A nanobody against a hemerythrin-like protein from Zoogloea

A phenylalanine on a helix, with a cysteine beside it and a methionine one turn away, is the landmark of this site on a hemerythrin-like domain-containing protein from Zoogloea. All structures and binding outcomes here are computed, not measured, and may be mistaken.

Target: MPRHSATLPSAPAPGRPLRQSCLNMLTGYSRQRLLRLIDSLLTAERPPTRSTLSEMMSEFFEHAIVHFEAEDAWLSEIGYPDASHHSSEHRSLVETFSDVCFLIMESHESPWHAFLDRICIPLYRHLTEEDRKVISFLEARHIA

Starting nanobody: EVQLVESGGGLVQAGGSLRLSCVASGITSIISARAWYRQPPGNERDWVATIVYRRIKYADSVKGRFTVSRDNAKNTLYLQMNSLEPEDTATYYCWDLFNDIWGQGTLVTVSS

Modelled complex:
Amino acid sequence: MPRHSATLPSAPAPGRPLRQSCLNMLTGYSRQRLLRLIDSLLTAERPPTRSTLSEMMSEFFEHAIVHFEAEDAWLSEIGYPDASHHSSEHRSLVETFSDVCFLIMESHESPWHAFLDRICIPLYRHLTEEDRKVISFLEARHIA
Amino acid sequence: EVQLVESGGGLVQAGGSLRLSCVASGITSIISARAWYRQPPGNERDWVATIVYRRIKYADSVKGRFTVSRDNAKNTLYLQMNSLEPEDTATYYCWDLFNDIWGQGTLVTVSS
């Protein structure tokens, strides 16, 4: 499956100064680690071994959970209006991680394409679209 | 290094109960994908149940009788086996997907 980018961007450059809590969230270790792992997979010329893929999936799952929990708490704290919908997207992504794990345990087929299509691409879209919406909310409300 | 050690097996009469434990060492992640398998004497290894994060699936032959649970503080996966039948006689193994490792197994014998 061809991929769109070689290196994923860090946090978007703000049009105005961001509050320190926003900057911390956008540059958080787990979020950045997820983006770097996705970039590595999207630019790979061949699938990793099954063993390597399993280790990468474990790392993805753990960092996704850490980031989602921190983000859910933060969006609730700042009164983000779509926090409930956003949290339901997180639950859906976690369910998909689990589905892919069940698939790997049940199948002789390589899980590589399922991991890319069902996890990496949707997670990348979520992480980047999340940034845009939160920044727009903060700029519209002038939250410092 | 990563290890899985099963325990809790033994001899039990039909209709009885046992709780198996799978203790993981060297695994520090709070996220796990683990499974219980069993190998009846002279037969191939059969899937029993799988836990991935907060979701659990069971083989039809054990559904309703077996329950998987987890104690994260002890890094231990449990298999509670109720209403045991002679057909449940097997060596039970714990498997970790992410590390691709098996324990040594614990023998369960169900007598009639």
């Amino acid at each position: 499956m061809p991929r769109h980018s070689a290196t994923l961007p860090s946090a978007p450059a703000p049009g105005r100064p961001l509050r320190q809590s926003c900057l911390n969230m956008l540059t958080g270790y787990s979020r950045q680690r997820l983006l770097r792992l996705i970039d590595s997979l999207l630019t790979a010329e061949r699938p990793p071994t099954r063993s390597t893929l399993s280790e990468m999936m474990s790392e993805f799952f753990e960092h996704a959970i850490v980031h989602f929990e921190a983000e859910d708490a933060w969006l609730s704290e700042i009164g983000y209006p779509d926090a409930s919908h956003h949290s339901s997207e997180h639950r859906s992504l976690v369910e998909t991680f689990s589905d892919v794990c069940f698939l790997i345990m049940e199948s002789h087929e390589s899980p590589w394409h399922a991991f890319l299509d069902r996890i990496c691409i949707p997670l990348y879209r979520h992480l980047t679209e999340e940034d845009r919406k939160v920044i727009s909310f903060l700029e519209a409300r002038h939250i410092a | 290094e990563v290890q899985l050690v099963e325990s809790g097996g033994g001899l039990v009469q039909a209709g009885g109960s046992l709780r198996l434990s799978c203790v993981a060492s060297g695994i520090t992640s709070i996220i796990s994908a683990r499974a219980w398998y069993r190998q009846p004497p002279g037969n191939e290894r059969d899937w029993v149940a799988t836990i991935v994060y907060r979701r659990i699936k069971y083989a039809d032959s054990v559904k309703g009788r077996f329950t998987v649970s987890r104690d994260n503080a002890k890094n231990t996966l449990y298999l509670q086996m109720n209403s045991l039948e002679p057909e449940d006689t097997a060596t039970y193994y714990c498997w970790d997907l992410f590390n691709d490792i098996w324990g040594q197994g614990t023998l369960v014998t169900v007598s009639s």

Numbering runs sequentially along each chain, without an antibody scheme. The nanobody's CDR2 loop covers that phenylalanine, target Phe102, while CDR1 and CDR3 reach a neighbouring helix. Each design is compared with the parent sequence, the best so far.

With isoleucine in place of Phe98 in CDR3, the design ranks worse. The phenylalanine rests against target Met57, Ser58 and Cys101, whereas the variant cannot be placed reliably. A shorter, branched side chain probably fills this patch less well than a flat ring.

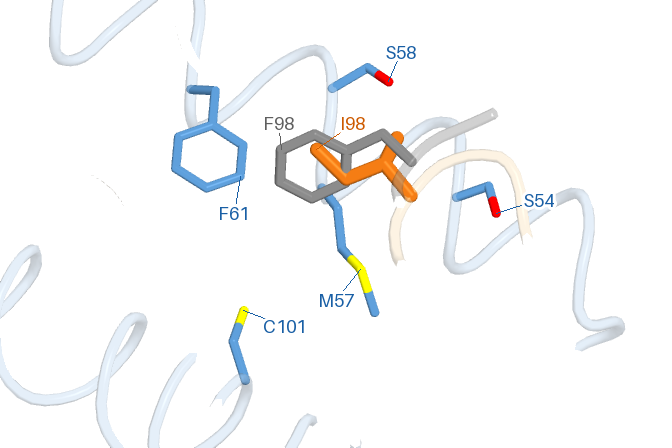
Isoleucine (orange) in place of Phe98 (gray), with target residues in blue, including Met57, Ser58 and Cys101. Here and below, any dashes link polar atoms that lie close in one sampled model; the text follows the consensus of the predictions, so the two can differ.

Phenylalanine in place of Tyr53 and asparagine in place of Arg55, both in CDR2, weaken predicted binding. The tyrosine lies on target Phe61, Ile65 and Val94. The arginine pairs with target Asp99, hydrogen-bonds to the Glu95 backbone and leans on Ser98 and Phe102. The variant's position is uncertain, and although losing the charge is a plausible cause, either change could contribute.

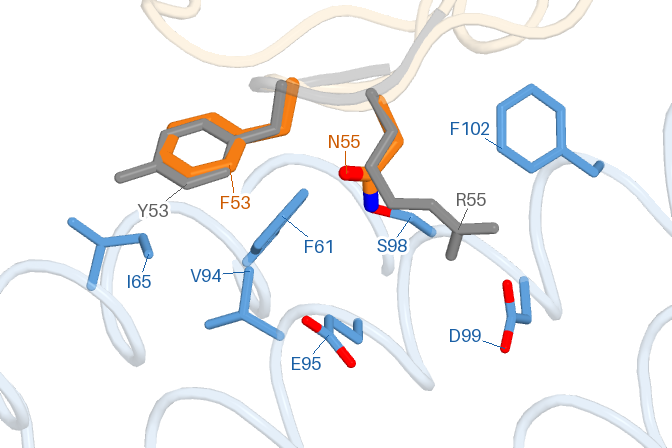
Phenylalanine in place of Tyr53 and asparagine in place of Arg55, near target Phe61, Asp99 and Phe102.

Arginine in place of Ile30 in CDR1 ranks better and gives a new parent sequence. Neither residue holds a steady contact in this comparison, so the gain has no direct explanation, though a positive charge may suit the site's acidic residues.

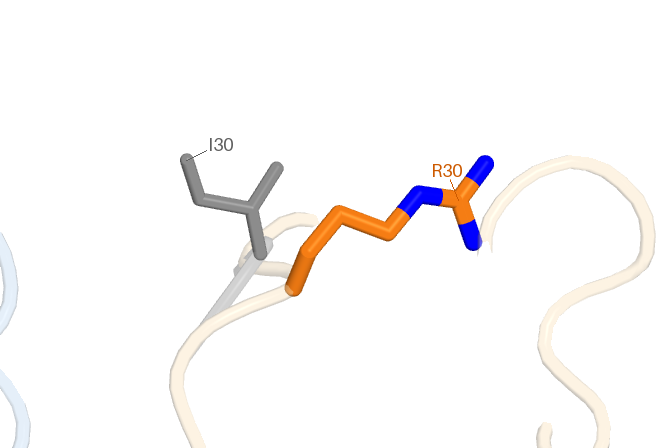
Arginine in place of Ile30, with no target residue near enough to draw.

Valine in place of Ile31 in CDR1, with arginine in place of Asn99 in CDR3, strengthens predicted binding, and both are kept. Isoleucine touches target Phe61, Glu62 and Ile65, valine just Phe61, and binder position 99 makes no lasting contact either way. The contacts do not reveal which change helps.

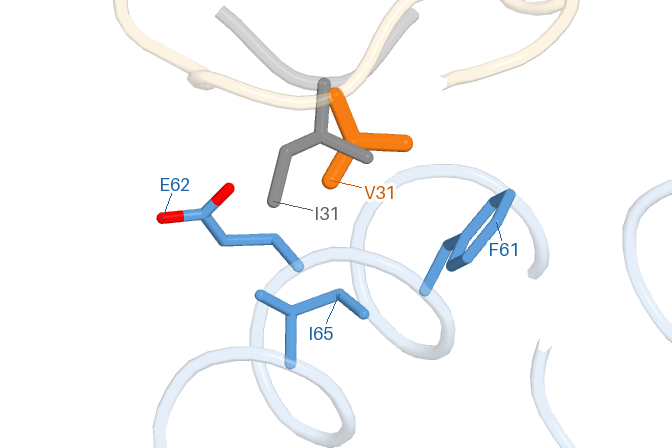
Valine in place of Ile31, beside target Phe61, Glu62 and Ile65.

Histidine in place of Arg30 and tyrosine in place of Arg54 in CDR2 rank far worse. In the current parent sequence, Arg30 forms a salt bridge with target Glu69 and a backbone hydrogen bond to Glu62, which histidine only grazes. Binder position 54 stays unengaged, but Arg55 loses a salt bridge to target Glu95. Removing positive charges from beside an acidic surface may be the cost.

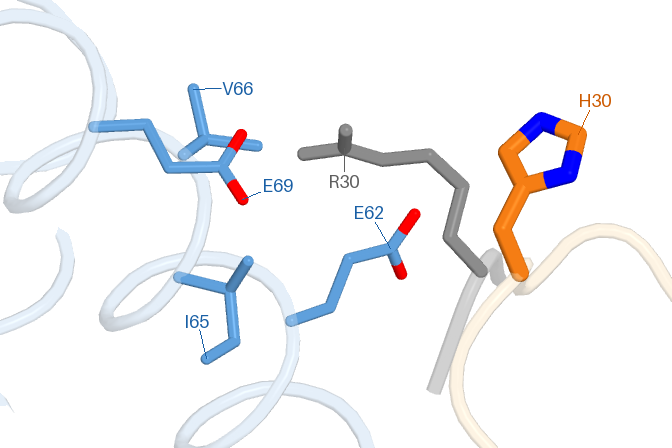
Histidine in place of Arg30, near target Glu62 and Glu69.

Predicted binding is much weaker with proline in place of Val52 in CDR2. Valine nestles against target Ser98, Cys101 and Phe102, while the proline variant finds no dependable placement. Proline restricts the backbone and lacks an amide hydrogen, so it may distort the loop.

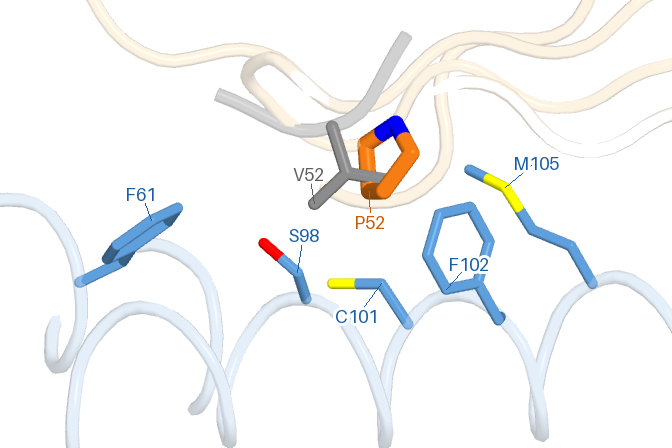
Proline in place of Val52, facing target Ser98, Cys101 and Phe102.

Valine in place of Ile56 in CDR2 leaves the ranking about level and is not kept. Neither side chain engages the target consistently, which fits the small effect of trimming one carbon.

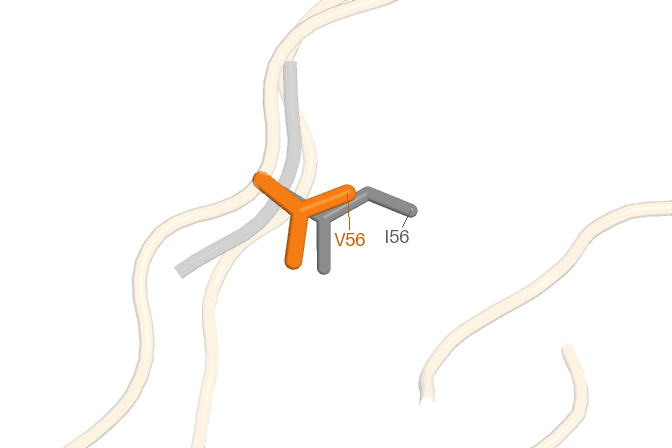
Valine in place of Ile56, with no target residue within drawing range.

Asparagine in place of Val52 and arginine in place of Lys57, also in CDR2, rank worse. Asparagine keeps valine's neighbours and adds a hydrogen bond to the backbone of target Ser98. Arginine, like lysine, touches target Phe102 and pairs with Glu106. Other contacts appear, but binder Arg55 loses its bridge to target Glu95. Burying a polar amide may cost more than the new bonds return, though neither change is tested alone.

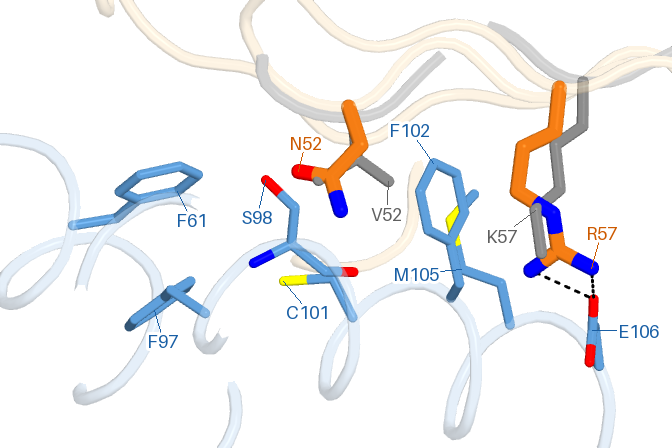
Asparagine in place of Val52 and arginine in place of Lys57, near target Ser98, Phe102 and Glu106.

Leucine in place of Arg30 and tyrosine in place of Ala35, both in CDR1, leave predicted binding far weaker. No trustworthy complex emerges. Leucine cannot pair with target Glu69, and tyrosine may be too bulky where alanine only brushes target Met105.

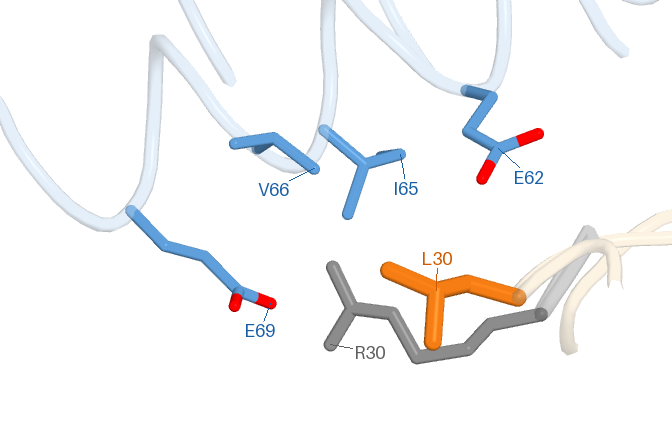
Leucine in place of Arg30, near target Glu62, Ile65 and Glu69.

A design with arginine in place of Val31 and serine in place of Phe98 ranks much worse. The arginine trades target Phe61 for Ile65 and a salt bridge to Glu62, while binder Arg30 loses target Glu69. Serine skims the surface where the ring meets target Met57, Ser58, Phe97 and Cys101. New contacts elsewhere apparently cannot offset these losses.

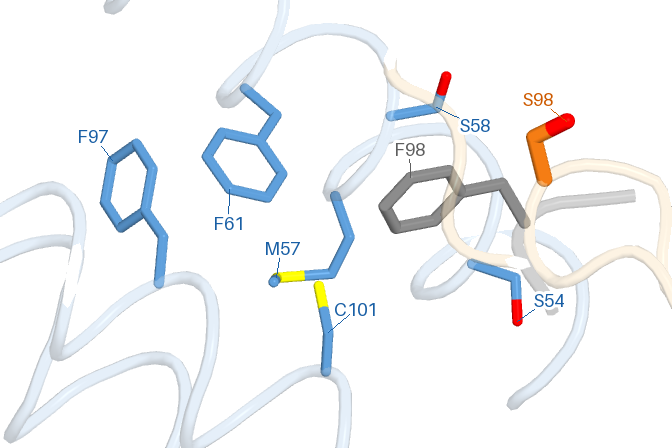
Serine in place of Phe98, opposite target Met57, Ser58, Phe97 and Cys101.

Asparagine in place of Arg30, on its own, weakens predicted binding. The links from this position to target Glu62 and Glu69 vanish, although binder Val31 now touches Glu62. This suggests that arginine's length and charge matter.

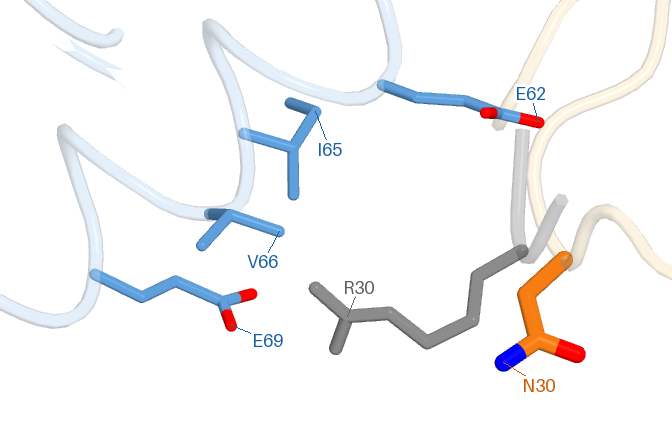
Asparagine in place of Arg30, near target Glu62 and Glu69.

Leucine in place of Ala35 and phenylalanine in place of Asp100 in CDR3 rank worse. Leucine reaches target Met105, and phenylalanine meets target Arg50 where aspartate has no steady partner. Binder Trp95, however, loses Met105, so the leucine may simply displace an existing contact.

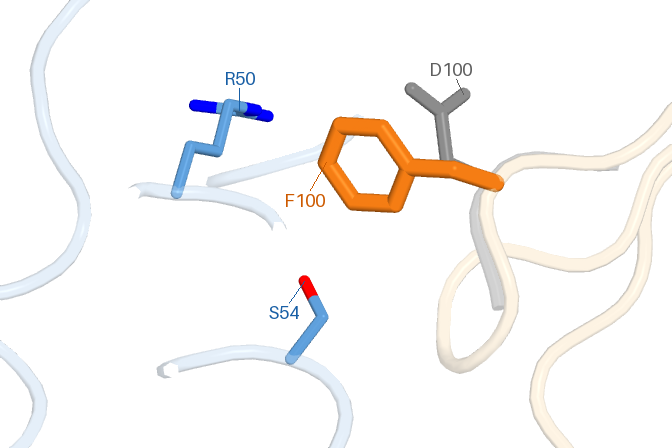
Phenylalanine in place of Asp100, near target Arg50 and Ser54.

Tyrosine in place of Trp95 in CDR3 leaves predicted binding essentially unchanged, and the parent sequence stands. Packing on target Met105 gives way to a hydrogen bond with target Arg50, while binder Tyr37 bonds to the Met105 backbone. Gains and losses seem to balance.

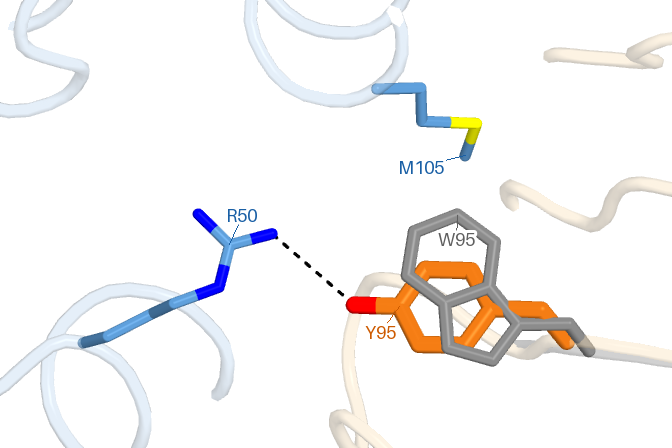
Tyrosine in place of Trp95, with target Arg50 and Met105.

Leucine in place of Trp95 ranks worse. It gives up target Met105 and finds no other partner, suggesting that this position needs the reach of an aromatic side chain.

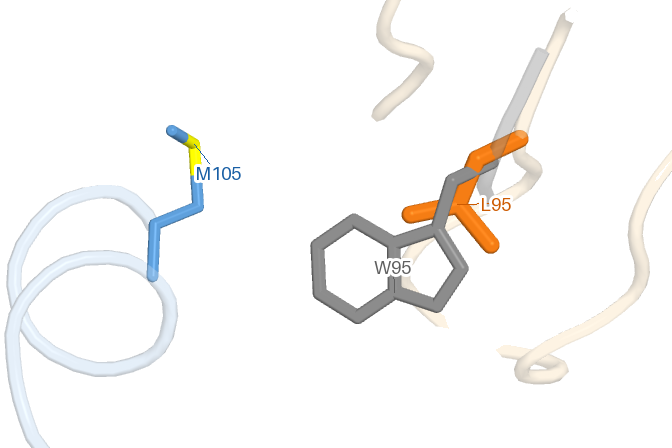
Leucine in place of Trp95, opposite target Met105.

With aspartate in place of Val31, predicted binding is far weaker. It still touches target Phe61, but binder Ser29 loses its hydrogen bond to target Glu62. A negative charge probably sits poorly between a nonpolar ring and a glutamate.

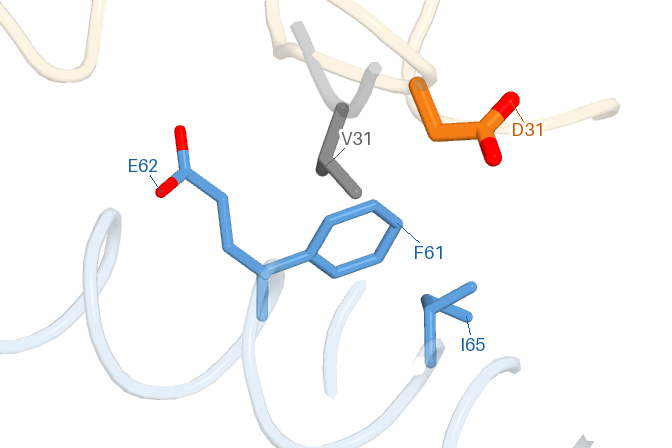
Aspartate in place of Val31, beside target Phe61, Glu62 and Ile65.

Glycine in place of Val31 and isoleucine in place of Val52 rank far worse. Glycine swaps packing on target Phe61 for a backbone hydrogen bond to Glu62, while isoleucine adds Phe61 to valine's contacts. Binder Tyr53 and Arg54 gain bonds to target Glu69, but binder Ser29 and Lys57 lose theirs to Glu62 and Glu106. The loops may shift unfavourably, with neither change isolated as the cause.

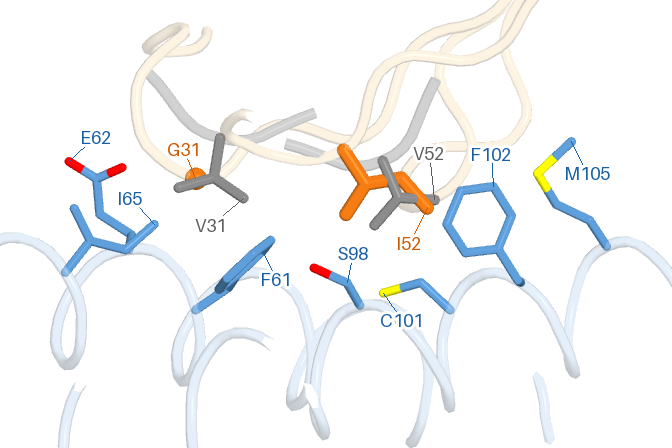
Glycine in place of Val31 and isoleucine in place of Val52, around target Phe61, Glu62 and Phe102.

Methionine in place of Arg34 in CDR1 and tryptophan in place of Thr50 in CDR2 strengthen predicted binding, and both are kept. Methionine, like arginine, hardly meets target Met105. Tryptophan retains threonine's contacts with target Phe102 and Met105 and extends to Glu106. Binder Val52 gains target Phe61 and Met105, while Lys57 loses its salt bridge to Glu106. Broader nonpolar packing is a plausible explanation, but the credit belongs to the pair.

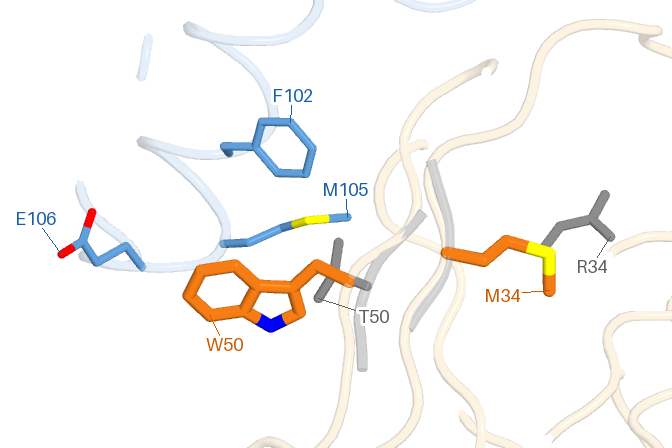
Methionine in place of Arg34 and tryptophan in place of Thr50, by target Phe102, Met105 and Glu106.

That design is the best overall, carrying Arg30, Val31, Met34, Trp50 and Arg99. It ranks far better than the start, and its interface is modelled with confidence.

Final nanobody: EVQLVESGGGLVQAGGSLRLSCVASGITSRVSAMAWYRQPPGNERDWVAWIVYRRIKYADSVKGRFTVSRDNAKNTLYLQMNSLEPEDTATYYCWDLFRDIWGQGTLVTVSS

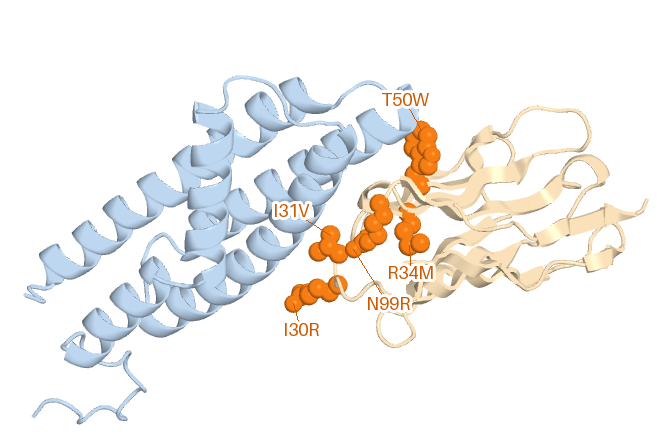
The final complex, with the target pale blue, the binder pale orange and side chains that differ from the start as orange spheres.

The predictions favor a nonpolar centre with positive charges at its edges. Target Cys101, Phe102 and Met105 are covered by binder Trp50, Val52 and Leu97, with tryptophan at binder position 95, where tyrosine does about as well. Binder Phe98 supplies a ring for target Met57 and Ser58. Target Phe61 and Ile65 take Tyr53 and a compact nonpolar residue at binder position 31. At the rim, binder Arg30 and Arg55 pair with target Glu69 and Asp99.

The predictions disfavor proline at binder position 52, aspartate at 31, aliphatic replacements at 95 or 98, and giving up Arg30. Bulk at binder position 35 and a polar residue at 52 are also suspect, though seen only alongside other changes. An added hydrogen bond or salt bridge is no guarantee of stronger predicted binding, especially when established contacts are lost in exchange.